Our target is a GAF domain-containing protein from Thermoproteaceae.

Here is its sequence: MSVYDKIGEFLLTLRFKYGVEEFSDASELASFLAQLSPGEDVVAILSPAGRPRPLLVSAYREGDVFALAVVDLDDVRSAELDVELDSLEDVTSKIGAEKFGDRGIAPFFFPIAKRGGQIYFAMGIKTVLDVVSGGVIDQLIETLEWEGDTYYQKITEGLGASGSS

And here is the minibinder we start from: MDDDEFRIFVIRIPDEESYDRLERDVLEFLENPPPDDDEDVVLILRLFVNVLRFLRERRRRRRR

Every structure and every verdict on binding that follows is predicted, not measured.

In the first step, we change the binder's Ile8 to Val and Asn50 to Gln, and this variant is predicted to be a stronger binder than the starting design. On the binder's strand, Val8 keeps the backbone pairing with target Phe23, still lies against target Leu29 and Leu46, and adds a backbone hydrogen bond to target Tyr4. On the second helix, Asn50 only grazed target Ile112, whereas the longer Gln hydrogen-bonds to its backbone and rests on target Phe110. Either replacement could be responsible, and together they give us the current lead.

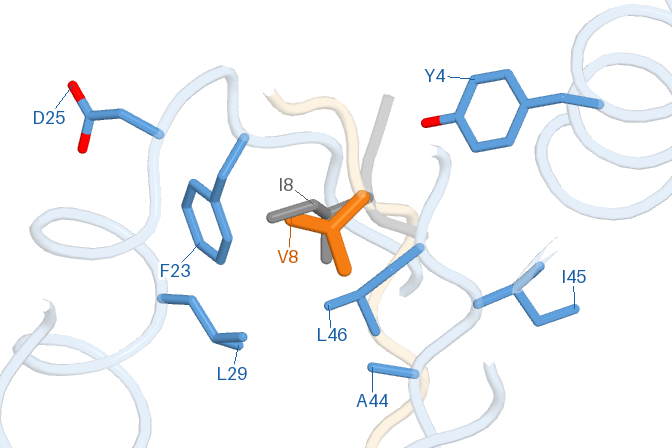
Ile8 to Val, with the old side chain in gray, the new one in orange and target residues, including Tyr4, Phe23, Leu29 and Leu46, in blue. These views use one predicted model apiece and draw its polar contacts as dashes; the text follows the consensus of the predictions, so the two can differ.

With Pro14 to Asn and Leu22 to Tyr included, the binder is expected to fall far short of the current lead. Pro14, in a loop, only brushed target Gly39, while Leu22, on the first helix, sat against target Tyr18. The variant cannot be placed reliably, so we have no new contacts to inspect. Crowding by the larger ring is one possibility, and a loop loosened by losing proline is another.

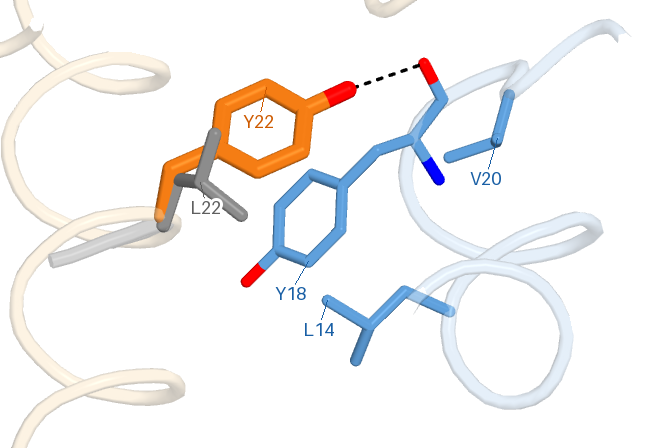
Leu22 to Tyr, beside target Leu14, Tyr18 and Val20.

Modelled with the target, the variant carrying Leu22 to His and Leu47 to Trp seems a much weaker binder. His22 still meets target Tyr18, but the backbone hydrogen bonds to that tyrosine from binder positions 21 and 22 disappear. On the second helix, Trp47 touches target Leu73 and Ile112 just as leucine did, so its bulk buys no new partner. We cannot divide the blame.

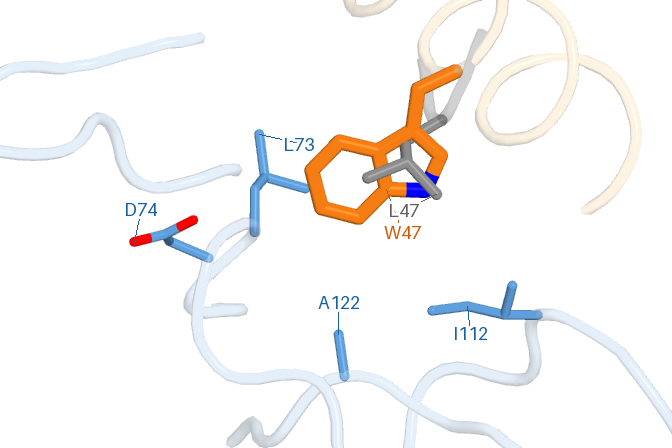
Leu47 to Trp, near target Leu73, Asp74, Ile112 and Ala122.

Next we try Arg12 to His with Phe48 to Tyr, and predicted binding drops sharply. Arg12, on the strand, lay against target Phe32 and Glu40, and Phe48, on the second helix, against target Val43 and Ile45. No trustworthy arrangement of the complex emerges. Pushing a hydroxyl into that greasy patch may be costly, though the histidine could also contribute.

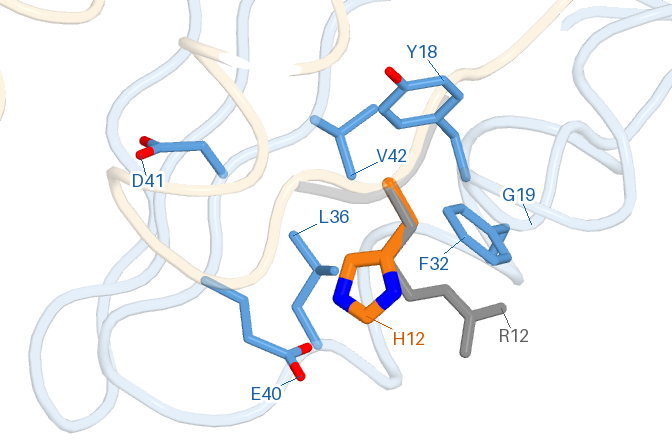
Arg12 to His, with target residues including Phe32, Glu40 and Asp41.

After Phe6 to Tyr and Tyr19 to Asn, the computed affinity is much lower. On the strand, Tyr6 keeps most of the old ring's neighbours and gains a hydrogen bond to target Asp138. On the first helix, Tyr19 both touched and hydrogen-bonded to target Asp41, while the shorter Asn holds on to nothing. That loss looks the likelier cause, but it is not tested alone.

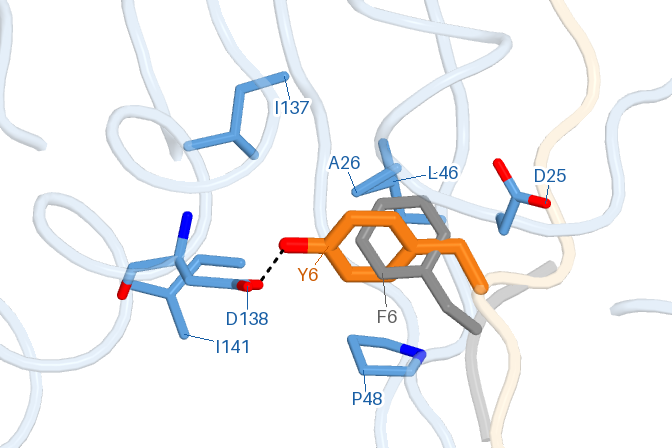
Phe6 to Tyr, with target residues including Ala26, Leu46, Pro48 and Asp138.

The Arg61 to Lys variant is predicted to bind about as well as the current lead. Near the end of the second helix, Arg61 formed a salt bridge with target Asp90, and lysine finds no lasting partner. This bridge apparently adds little, perhaps because water competes for the charges. We keep the arginine.

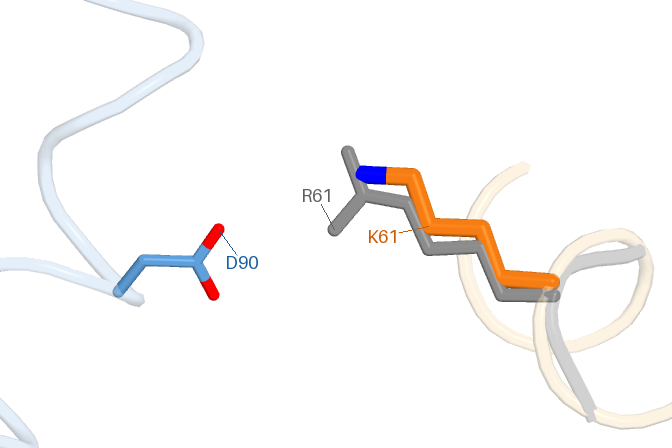
Arg61 to Lys, shown with target Asp90.

As long as Phe6 to Pro and Phe54 to Met are both included, the binder is expected to underperform the current lead. Phe6 nestled against target Asp25, Ala26, Leu46 and Ile137, whereas proline, generally a poor fit for a strand, merely skims the surface. On the second helix, Met54 retains target Phe110 and Pro111 but gives up target Glu89 and Phe108. Lost aromatic packing at either site could explain the decline.

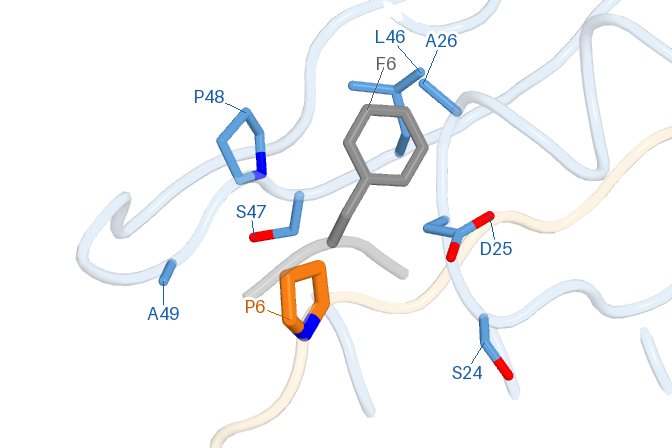
Phe6 to Pro, near target residues including Asp25, Ala26, Leu46 and Pro48.

In the modelled complex, Tyr19 to Arg with Leu43 to Phe appears to make a far weaker binder. You might expect arginine to pair with target Asp41, the tyrosine's old partner, but it makes no stable contact. An opposite charge nearby does not guarantee a salt bridge. On the second helix, Leu43 only brushed target Arg53, and phenylalanine gains no hold either.

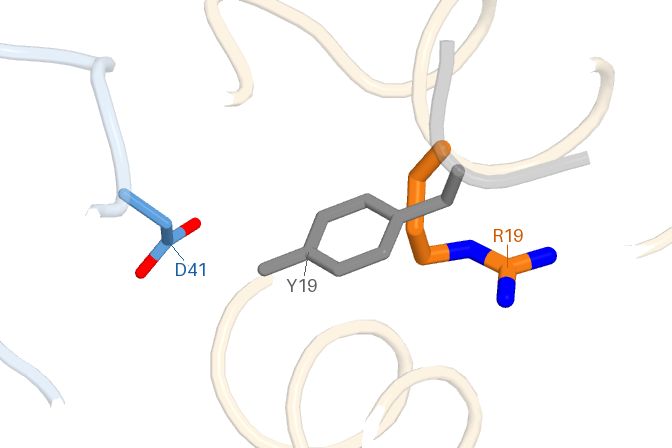
Tyr19 to Arg, shown with target Asp41.

We try Phe9 to Glu with Val10 to Asp, and binding falls steeply in the prediction. These strand residues paired their backbones with target Ile45 and Glu21, respectively. Phe9 also pressed against target Leu11 and Leu12, and Val10 against target Phe23 and Phe32. The variant finds no convincing position, plausibly because we are putting negative charges on hydrophobic surfaces, close to the target's own Glu21 and Glu22.

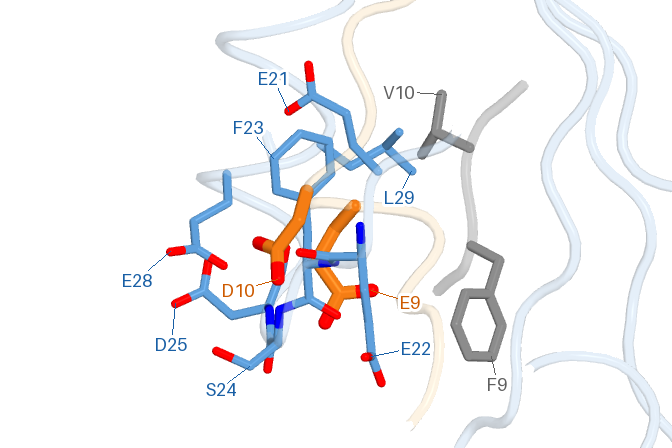
Phe9 to Glu and Val10 to Asp, laid onto the earlier design's pose, near target residues including Glu21, Glu22 and Phe23.

After Leu52 to Lys and Arg59 to Lys, both on the second helix, the predicted affinity is far lower. Arg59 made a salt bridge with target Asp41 and a hydrogen bond to the backbone of target Gly39, while Leu52 lightly touched target Val43. Neither lysine keeps a partner. Arginine's branched head may matter beyond its charge, or a charge at position 52 may be unwelcome.

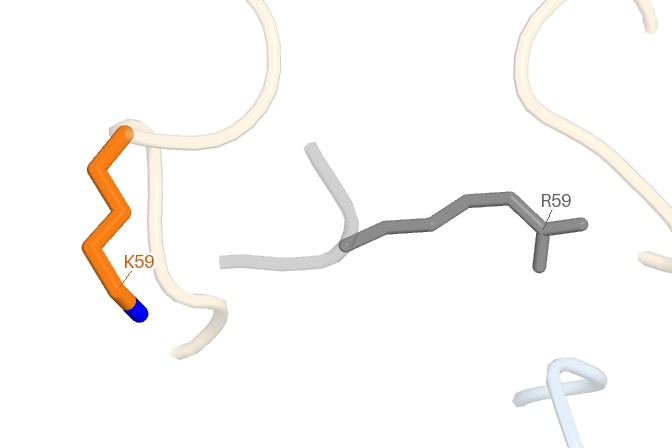
Arg59 to Lys, with the old binder laid onto the new pose and no target residue close enough to draw.

The variant with Glu5 to Asp and Leu45 to Arg is computed to be a much weaker binder than the current lead. Glu5, just ahead of the strand, paired its backbone with target Ala49, and Asp5 makes only glancing contact. On the second helix, Arg45 stays against target Phe10 but loses leucine's contact with target Ile7. A frayed strand end and a charge among hydrophobic residues are both reasonable suspects.

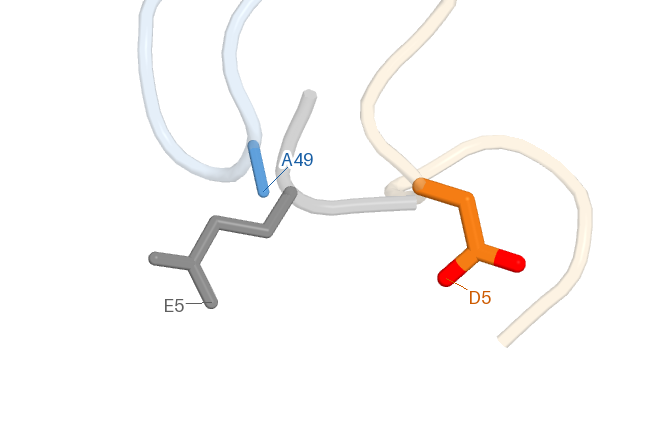
Glu5 to Asp, beside target Ala49.

With Leu47 to Ala alone, the binder is predicted to outbind the current lead. Alanine keeps target Leu73 and lets go of target Ile112. Farther along the helix, the binder's Val51 and Leu52 now settle against target Val43, although its Ile13 loses that contact. Perhaps a smaller side chain lets the helix seat better, which would also fit the poor showing of the pair containing Trp47. We carry Ala47 forward.

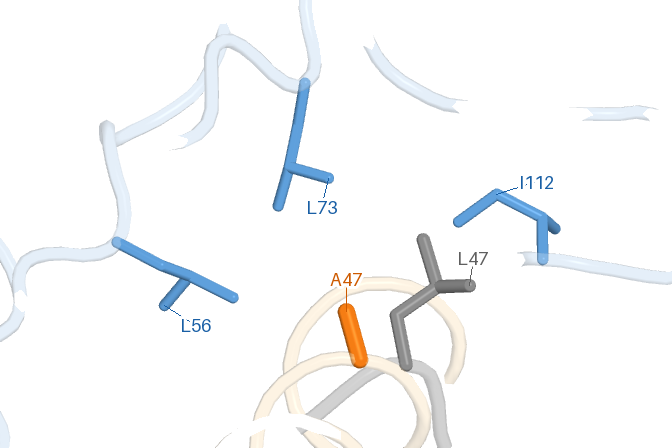
Leu47 to Ala, among target Leu56, Leu73 and Ile112.

Modelled in complex, the variant with Leu22 to Phe and Leu52 to Ile looks a far weaker binder. The leucines lay against target Tyr18 and Val43, respectively, and the new complex is too uncertain to read. Every ring we have put at position 22 has accompanied a large loss, which suggests limited room there, although each came with another replacement.

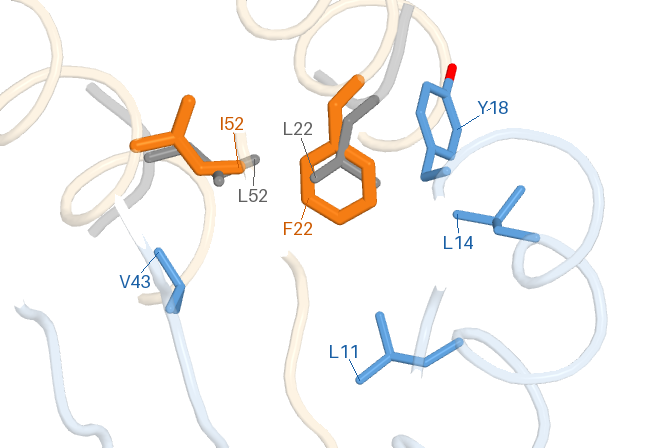
Leu22 to Phe and Leu52 to Ile, with target Leu11, Leu14, Tyr18 and Val43.

In the next step we try Arg12 to Val, and predicted binding holds steady. Valine gives up a salt bridge with target Glu40 but still touches that residue and target Phe32, and it adds a backbone pairing with target Gly19. The exchanges may simply balance. Arginine seems dispensable here, but the current lead stays as it is.

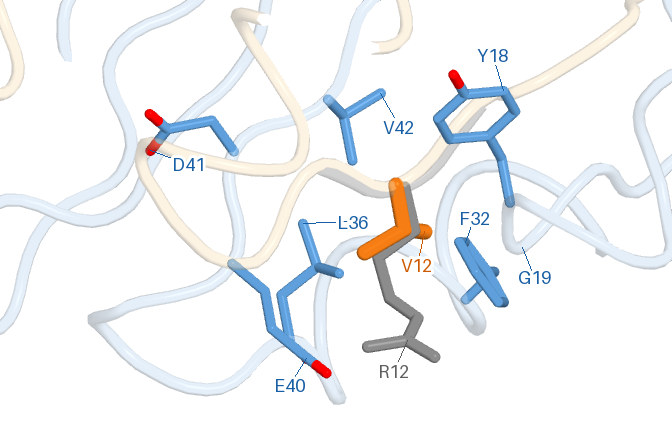
Arg12 to Val, with target residues including Gly19, Phe32 and Glu40.

After Ile44 to Val and Val51 to Leu, the modelled affinity is higher. Both sit on the second helix. The smaller Val44 keeps the same target partners, Ile7, Arg53, Pro54 and Leu73. The longer Leu51 keeps target Val43, Leu56 and Phe110 and also reaches target Ser58. Elsewhere, binder Ile13 regains target Val43, and binder Leu45 meets target Ile7. Trimming one spot while filling another may improve the fit, and both replacements join the current lead.

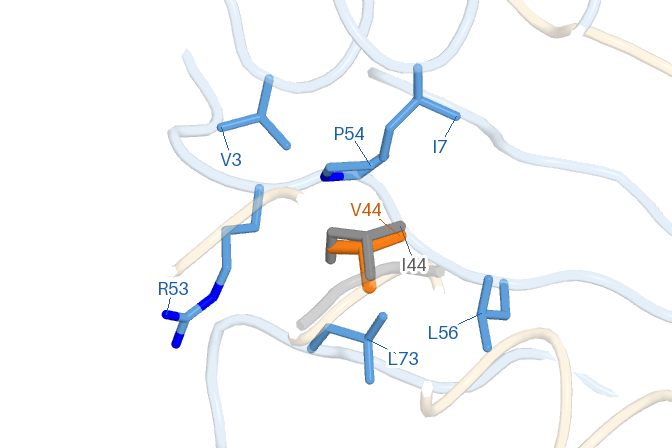
Ile44 to Val, among target residues including Ile7, Arg53, Pro54 and Leu73.

The variant with Val41 to Ala and Leu43 to Ile is essentially no different from the current lead in predicted binding. Early in the second helix, Val41 rested on target Val3, Lys6 and Ile7, a patch that alanine hardly reaches. Ile43 keeps target Arg53 but loses target Ile112. This end of the helix seems to tolerate lighter packing, and we adopt neither replacement.

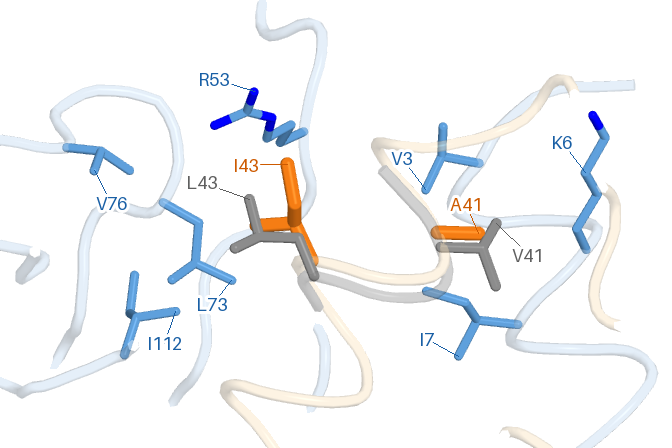
Val41 to Ala and Leu43 to Ile, near target residues including Val3, Ile7, Arg53 and Ile112.

With Asp15 to Ser included, the binder is expected to track the current lead closely. Neither side chain at this loop position engages the target consistently, which probably explains why removing the charge matters so little. Asp15 stays.

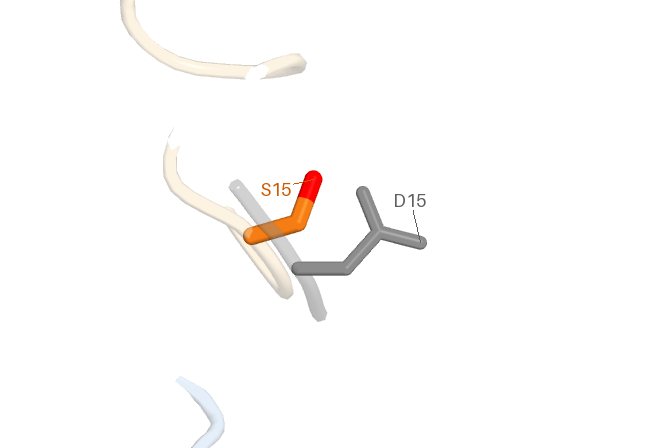
Asp15 to Ser, with no target residue near enough to be drawn.

The Glu57 to Arg variant, modelled with the target, seems neither a stronger nor a weaker binder. Glu57, on the second helix, had no regular partner, and arginine only grazes target Asp86 and Asp90. The charge suits that acidic patch, but the contact is presumably too slight to help, so we keep Glu57.

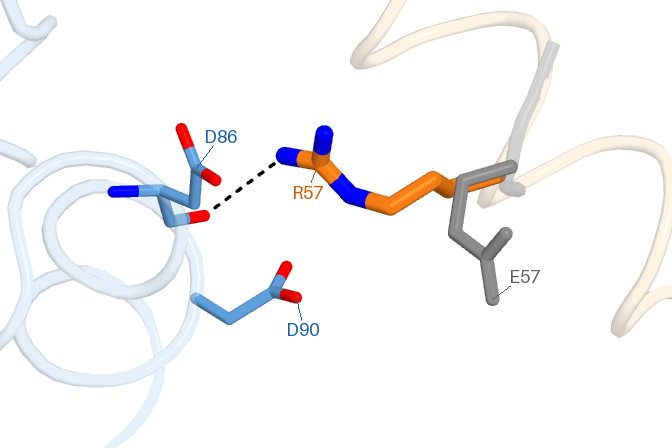
Glu57 to Arg, shown with target Asp86 and Asp90.

That leaves our best design, which carries Ile8 to Val, Ile44 to Val, Leu47 to Ala, Asn50 to Gln and Val51 to Leu. It is predicted to bind far better than the starting design, and its interface is modelled with confidence.

Here is its sequence: MDDDEFRVFVIRIPDEESYDRLERDVLEFLENPPPDDDEDVVLVLRAFVQLLRFLRERRRRRRR

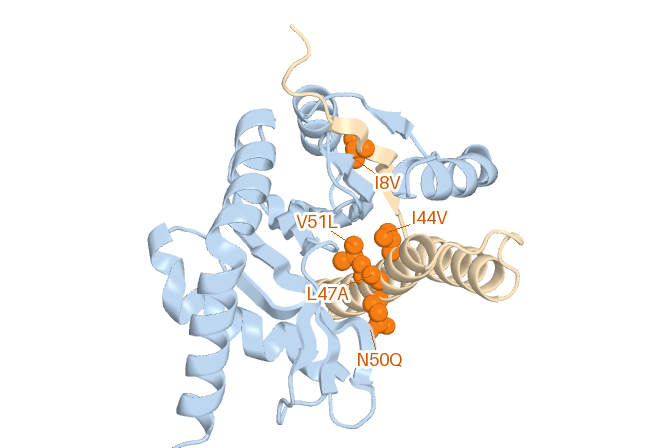
The whole final complex, with the target in pale blue, the binder in pale orange and the side chains that differ from the start as orange spheres.

So what does this target want? The predictions favor a binder strand, roughly positions 5 to 13, that pairs its backbone with the target on both sides and presents hydrophobic side chains at Phe6, Val8, Phe9 and Val10. On the first helix, they favor keeping Tyr19 against target Asp41 and Leu22 against target Tyr18.

Along the second helix, they favor fit over bulk. The clearest evidence is for alanine at 47, the only improvement made by a lone replacement. Around it, the preferred design has Val44, Leu45, Phe48, Leu51 and Leu52 on largely hydrophobic target surface, Gln50 on target Phe110, and Arg59 bridging to target Asp41. The salt bridges from binder positions 12 and 61 look optional, and positions 15, 41 and 57 tolerate the replacements tried.

The predictions argue against charges at binder positions 9, 10, 45 and 52, rings at 22 and 47, proline in the strand, and giving up Tyr19, Phe48 or Arg59. All of those warnings come from paired replacements, so treat each as an inference when you apply it to a single position.